Designing a minibinder for LptC

The target is the LPS export ABC transporter periplasmic protein LptC, from Cryomorphaceae.

Target sequence: MEKVLEFSDYDSPPIRSTLDAYYTYTDSGNVKNTLRAGKLDQYQTPDSTYSKISKGFELTFYDANAEFDGRLTAKNGYISGDNSMMIARDSVVFTNKEKETLHTEELFWYQDSAKVYTDKFVTIERADAVIYGKGLTSNQNFTNYVIKDVTGVINIEDEPEEQKEQ

Starting binder: NLDPNLVGSIRITVPVNDDPDDLREIVAEARLDGDALTRTATIGDRSLTIHERLVPVPGVSSVFDEDYLEASLIDIARQALRVLLNQ

In silico complex, binder last:
Amino acid sequence: MEKVLEFSDYDSPPIRSTLDAYYTYTDSGNVKNTLRAGKLDQYQTPDSTYSKISKGFELTFYDANAEFDGRLTAKNGYISGDNSMMIARDSVVFTNKEKETLHTEELFWYQDSAKVYTDKFVTIERADAVIYGKGLTSNQNFTNYVIKDVTGVINIEDEPEEQKEQ
Amino acid sequence: NLDPNLVGSIRITVPVNDDPDDLREIVAEARLDGDALTRTATIGDRSLTIHERLVPVPGVSSVFDEDYLEASLIDIARQALRVLLNQ
Repeated sequence: MEKVLEFSDYDSPPIRSTLDAYYTYTDSGNVKNTLRAGKLDQYQTPDSTYSKISKGFELTFYDANAEFDGRLTAKNGYISGDNSMMIARDSVVFTNKEKETLHTEELFWYQDSAKVYTDKFVTIERADAVIYGKGLTSNQNFTNYVIKDVTGVINIEDEPEEQKEQ
Repeated sequence: NLDPNLVGSIRITVPVNDDPDDLREIVAEARLDGDALTRTATIGDRSLTIHERLVPVPGVSSVFDEDYLEASLIDIARQALRVLLNQ
């Protein structure tokens, strides 16, 4: 307990701080990813570097045709030194190309497995339903996902009930 | 050729695929326009570009000194190696 509190209060100063950072990864002339971060702080330990993002971020994925393939936003983020893991925290929104949208407070992204994960409460907004649950795993572009514990579903009807002028 | 915003460049050659004869060149450049810093690292057909805004620190003689710019170039070259070389 006291060691966890000491680590929380004992941060080394960052080796690099920037505002309005905008990353673009390009392969053969095609943008594959972009990351916009309001503030990015980079830290170094003896073994590694890592980054913390504050003041919001937006990570956008593009498919092989350079078309939108998903977007992740949050207020805070963490990027491991080898880029193998990212954590999004606080007001996390994850949207696929079909505009299905995940809301949660914490989301892990593991680059090697191309998977995202949370054990927190989730809300998924679809065109036909809103799904509530706790826990989720998904592929990186949010087209194939499993909700660990579904706690509610609200179906959206095919037509507006109550047109008042029937 | 003559780019007034180019403030630094490095070129690094690294072996890849555990083969000392299979060498890749990483070219990193930094450009500064006012407080807008743009760094680009290129390996073959792949590139990583970082655009960011520097914040002046009062009381520090220079935030743009040679050591900071060299560290910035080394930093993006390291990031590019990790991100762009998926061998």

Every structure and binding outcome here is a computational estimate, and nothing has been measured.

Trial 1. With glutamate in place of the binder's Asp45 and valine in place of Glu52, predicted affinity turns out far lower. Asp45, in a loop, hydrogen-bonds backbone to backbone with the target's Ser28. Glu52, on strand 4, salt-bridges the target's Arg16, hydrogen-bonds to Thr18 and rests against Thr18 and Ala21. Valine cannot supply those polar bonds, a plausible cost, but the variant has no reliable pose to inspect.

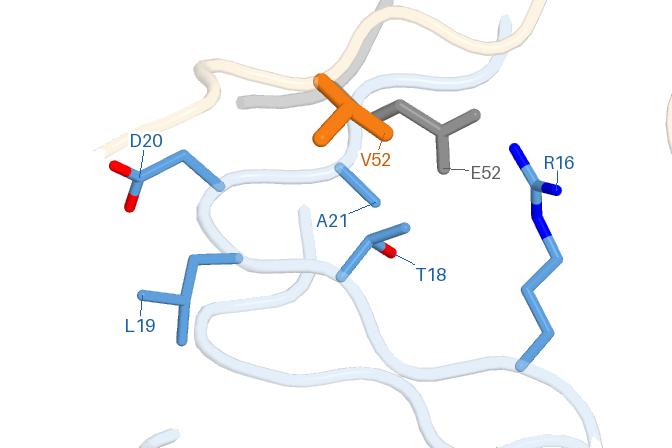
Valine (orange) in place of Glu52 (gray), overlaid on the earlier pose near target Arg16, Thr18 and Ala21 (blue). The close-ups each come from a single predicted structure, whose polar contacts are dashed; the discussion ignores those that don't recur across predictions.

Trial 2. For leucine in place of Arg39 and isoleucine in place of Val55, the prediction is much weaker binding than the current lead, still our starting design. Arg39, on strand 3, sits near the target's likewise positive Arg16, while loop residue Val55 leans on the target's Leu19. Removing a repulsion sounds helpful, yet no dependable pose emerges, and we cannot separate the swaps.

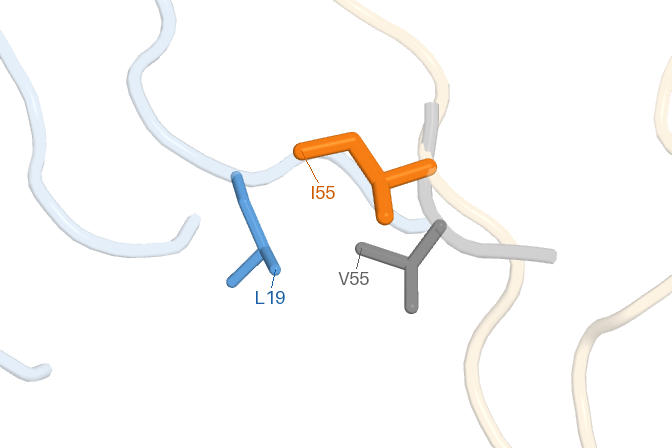
Isoleucine in place of Val55, with target Leu19.

Trial 3. Methionine in place of His51, on the binder's strand 4, is predicted to weaken binding. Histidine lies against the target's Tyr22 and shares backbone hydrogen bonding with it. Methionine could keep that backbone bonding, but its placement is uncertain, and the contacts don't explain the loss.

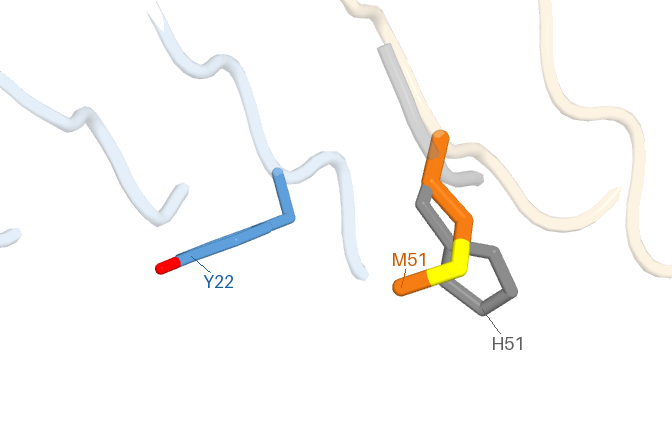
Methionine in place of His51, with target Tyr22.

Trial 4. After we put methionine in place of Glu52 and serine in place of Val83, computed affinity comes out lower, with no trustworthy pose. Val83, on helix 1, only grazes the target's Asn83. Methionine has glutamate's reach but lacks its charge, so the polar bonds to the target's Arg16 and Thr18 may be what is missing.

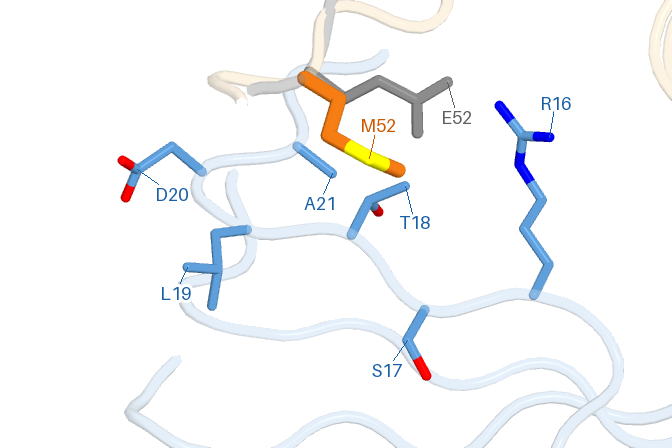
Methionine in place of Glu52, overlaid on the earlier pose near target Arg16, Thr18 and Ala21.

Trial 5. For tyrosines in place of His51 and Arg82, the prediction falls far below the current lead. His51 meets the target's Tyr22, and Arg82, on the helix, hydrogen-bonds to the backbone of the target's Gly81. Either bulky ring might fit poorly, but without a settled pose we cannot tell.

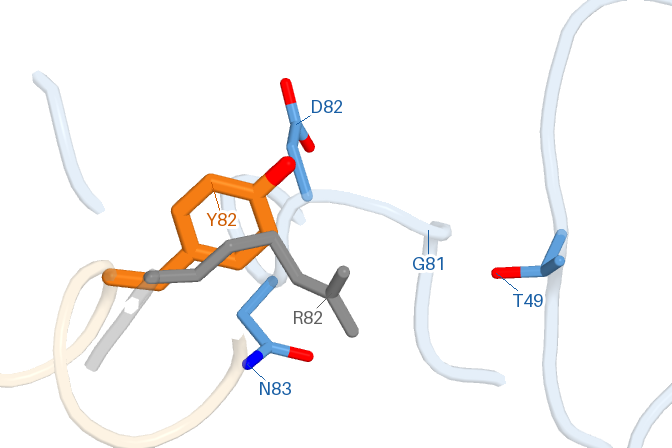
Tyrosine in place of Arg82, with target Gly81, Asp82 and Asn83.

Trial 6. Threonine in place of Ser47, with tryptophan in place of Glu52, is expected to weaken binding greatly. Ser47, on strand 4, pairs its backbone with the target's Thr26, as threonine also could. Tryptophan brings bulk and no charge to the site beside the target's Arg16, making it the likelier culprit, though the binder's position is unresolved.

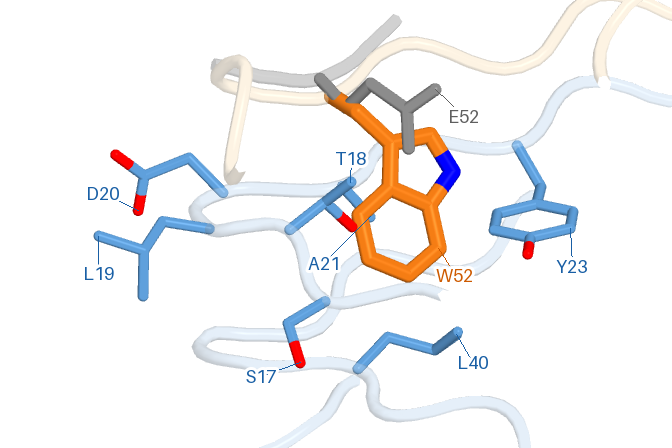
Tryptophan in place of Glu52, overlaid on the earlier pose near target Thr18, Ala21 and Tyr23.

Trial 7. With threonine in place of Asp45 and glutamate in place of Tyr68, modelled affinity ends up far lower. Asp45 bonds through its backbone to the target's Ser28, and Tyr68, on the helix, hydrogen-bonds to the target's Arg16. An acid might seem a natural partner for arginine, but this pair of swaps yields no convincing complex.

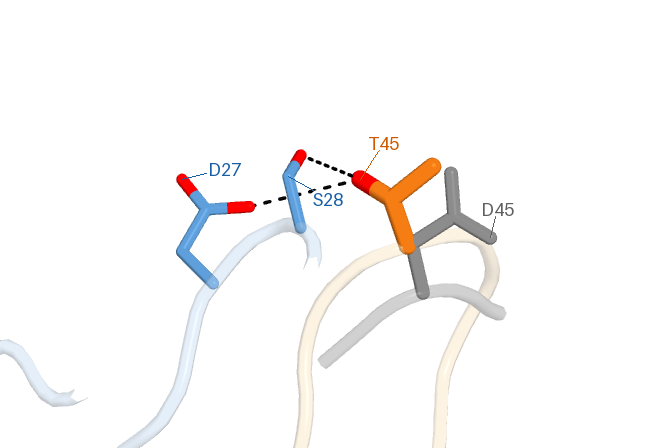
Threonine in place of Asp45, with target Asp27 and Ser28.

Trial 8. For leucine in place of Arg46 and arginine in place of Glu52, predicted binding is much weaker than the current lead's. Arg46, on strand 4, lies against the target's Asp27 and salt-bridges it. Leucine cannot form that bridge, and Arg52 would bring positive charge toward the target's Arg16. Mismatched charges probably hurt, though no reliable pose confirms this.

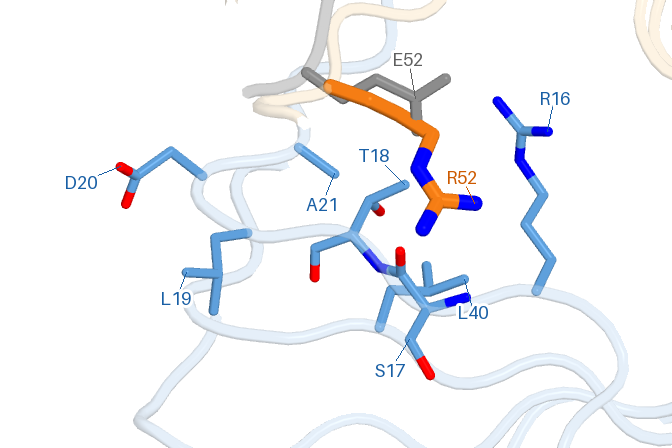
Arginine in place of Glu52, overlaid on the earlier pose near target Arg16, Thr18 and Ala21.

Trial 9. Alanine in place of Ile74 is predicted to leave binding about as it is. Neither side chain at this helix position keeps steady contact with the target, which may be why trimming it matters little. We keep isoleucine.

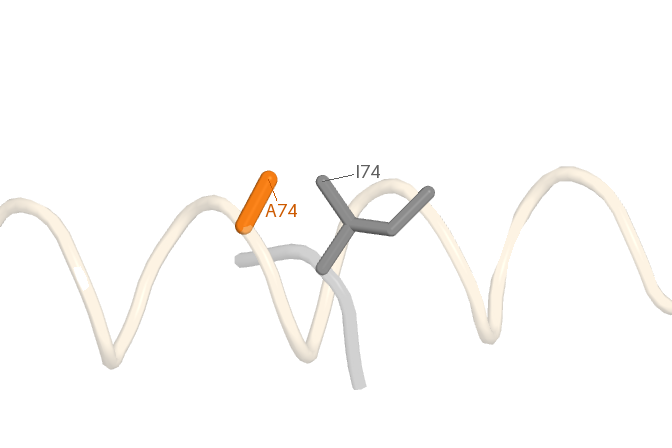
Alanine in place of Ile74, with no target residue close enough to draw.

Trial 10. With arginine in place of Val60, computed affinity turns out higher. This loop position makes no lasting target contact before or after, so the contacts don't account for the gain. Arg60 is carried forward in the new current lead.

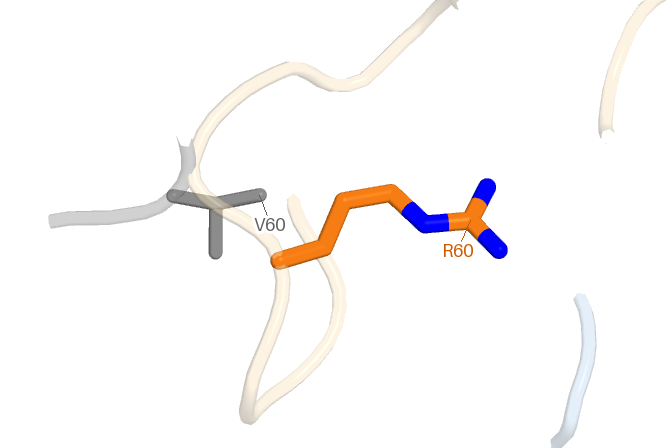
Arginine in place of Val60, with the old binder overlaid on the new pose and no target residue close enough to draw.

Trial 11. For leucine in place of Ile26 and lysine in place of His51, the prediction improves on the current lead, and we keep both. Position 26, on strand 2, has no steady target contact either way. Lys51 retains backbone bonding with the target's Tyr22 but loses histidine's packing, so that ring contact appears dispensable. Elsewhere, Arg60 gains a hydrogen bond to the backbone of the target's Ile15, and Gln87 settles against the target's Tyr25. Neither swap can claim the credit alone.

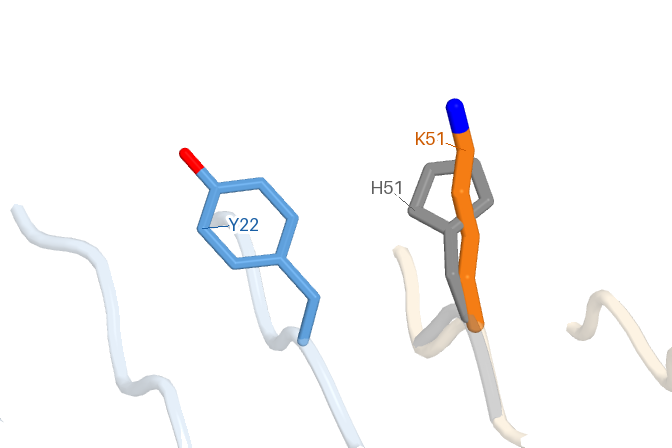
Lysine in place of His51, with target Tyr22.

Trial 12. Serine in place of Glu52, with alanine in place of Val83, is predicted to weaken binding sharply. In the current lead, Glu52 hydrogen-bonds to the target's Thr18 and packs against Thr18 and Ala21, while Val83 now touches the target's Tyr25. Both replacements are smaller and may fall short of those partners, although no firm pose is found.

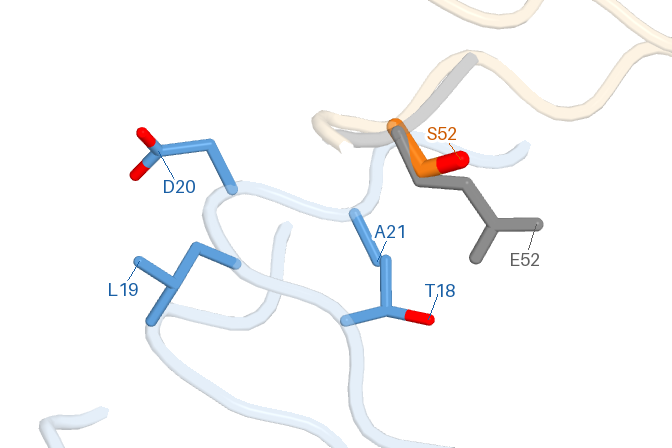
Serine in place of Glu52, with target Thr18 and Ala21.

Trial 13. With glycine in place of Ala41 and glutamate in place of Thr49, expected affinity comes out higher, and both swaps join the current lead. Position 41, on strand 3, has no steady target contact, and position 49, on strand 4, keeps its backbone pairing with the target's Thr24. The differences lie elsewhere. Val57 now packs against the target's Ile15, and Arg82 bonds to the target's Gly81 backbone. Tyr68 trades its hydrogen bond with the target's Arg16 for one with the Ser17 backbone, and Arg60 lets go of the target's Ile15. The pair may help by subtly reseating the binder.

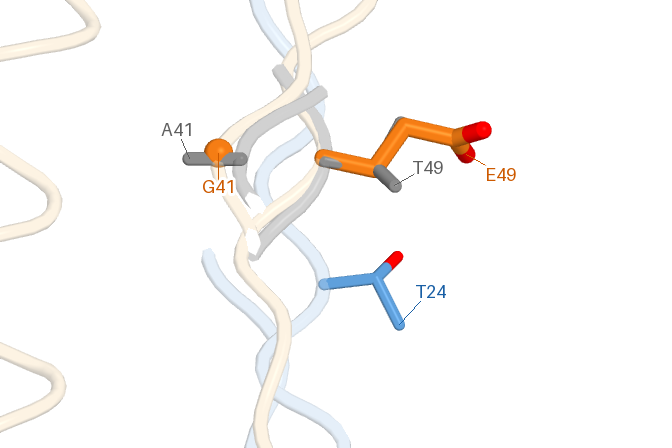
Glutamate in place of Thr49 and glycine in place of Ala41, with target Thr24.

Trial 14. For valine in place of Leu54 and alanine in place of Arg78, predicted binding drops far below the current lead. Leu54, on strand 4, brushes the target's Arg16, Ser17 and Thr18, whereas valine brushes only the last two. Arg78, on the helix, lightly touches the target's Gln42 and Thr49, which alanine no longer does. Val57 also loses the target's Ile15, and Tyr68 switches back from the target's Ser17 to Arg16. These peripheral side chains may help position their neighbors.

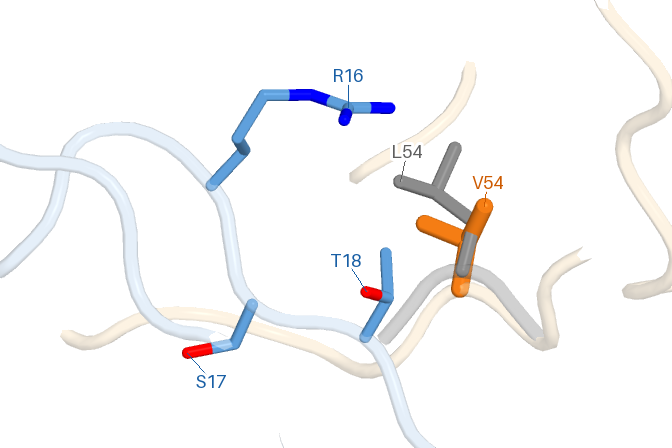
Valine in place of Leu54, with target Arg16, Ser17 and Thr18.

Trial 15. Isoleucine in place of Thr13 leaves computed binding essentially unchanged. This strand 1 position has no steady target contact with either residue, so the added hydrophobicity presumably finds no partner there. Threonine stays.

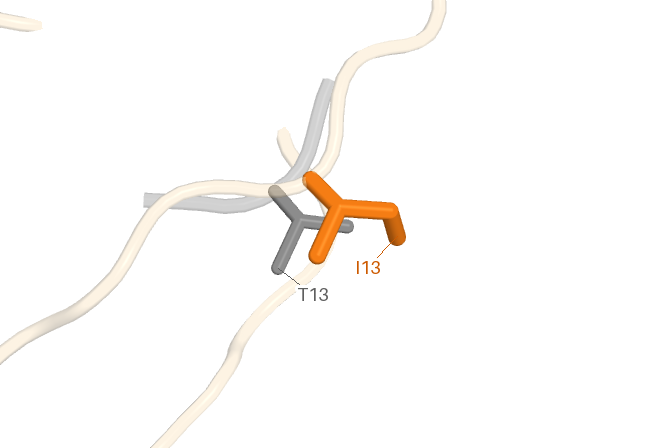
Isoleucine in place of Thr13, with no target residue close enough to draw.

Trial 16. With alanine in place of Val55, predicted affinity turns out about the same. Both residues pair backbones with the target's Ser17 and nestle against Ser17 and Leu19, so a methyl group seems sufficient here. We retain valine.

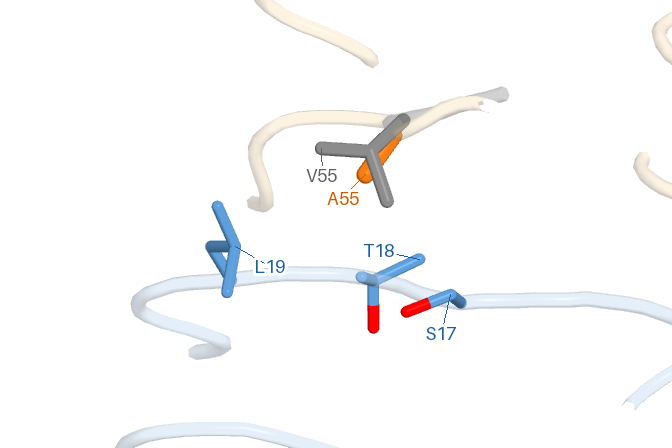
Alanine in place of Val55, with target Ser17, Thr18 and Leu19.

The best design overall comes from trial 13 and carries Leu26, Gly41, Glu49, Lys51 and Arg60. It has a confidently modelled interface and is predicted to bind far better than the start.

Final binder: NLDPNLVGSIRITVPVNDDPDDLRELVAEARLDGDALTRTGTIGDRSLEIKERLVPVPGRSSVFDEDYLEASLIDIARQALRVLLNQ

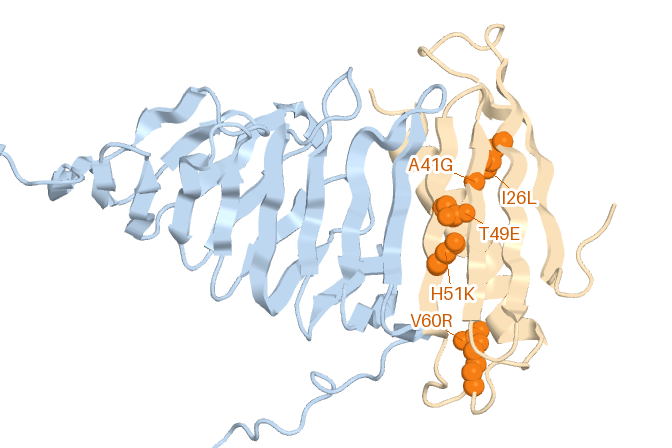
The final complex, with the target pale blue, the binder pale orange and side chains that differ from the start as orange spheres.

So what does this target want? The predictions favor a binder strand running along its exposed strand edge, with binder positions 45, 47, 49, 51, 53 and 55 pairing backbones with the target's Ser28, Thr26, Thr24, Tyr22, Leu19 and Ser17. Side chains here have some freedom: the best design has glutamate at 49 and lysine at 51, and alanine is tolerated at 55, but methionine at 51 fares worse.

The predictions also favor complementary charges: binder Arg46 for the target's Asp27, Arg53 for its Asp20, and Glu52 and Asp75 for its Arg16. Hydrophobic packing comes from binder Ile50 on the target's Tyr23, Val55 on its Leu19, Val57 on its Ile15, Pro58 on its Pro13 and Leu84 on its Tyr25. Binder Tyr68 and Arg82 add hydrogen bonds to the target's backbone.

Above all, the predictions argue against replacing the binder's Glu52. Every variant lacking it fares worse, though each also carries another swap. They likewise discourage shortening Leu54 and Arg78 together, however light their contacts look.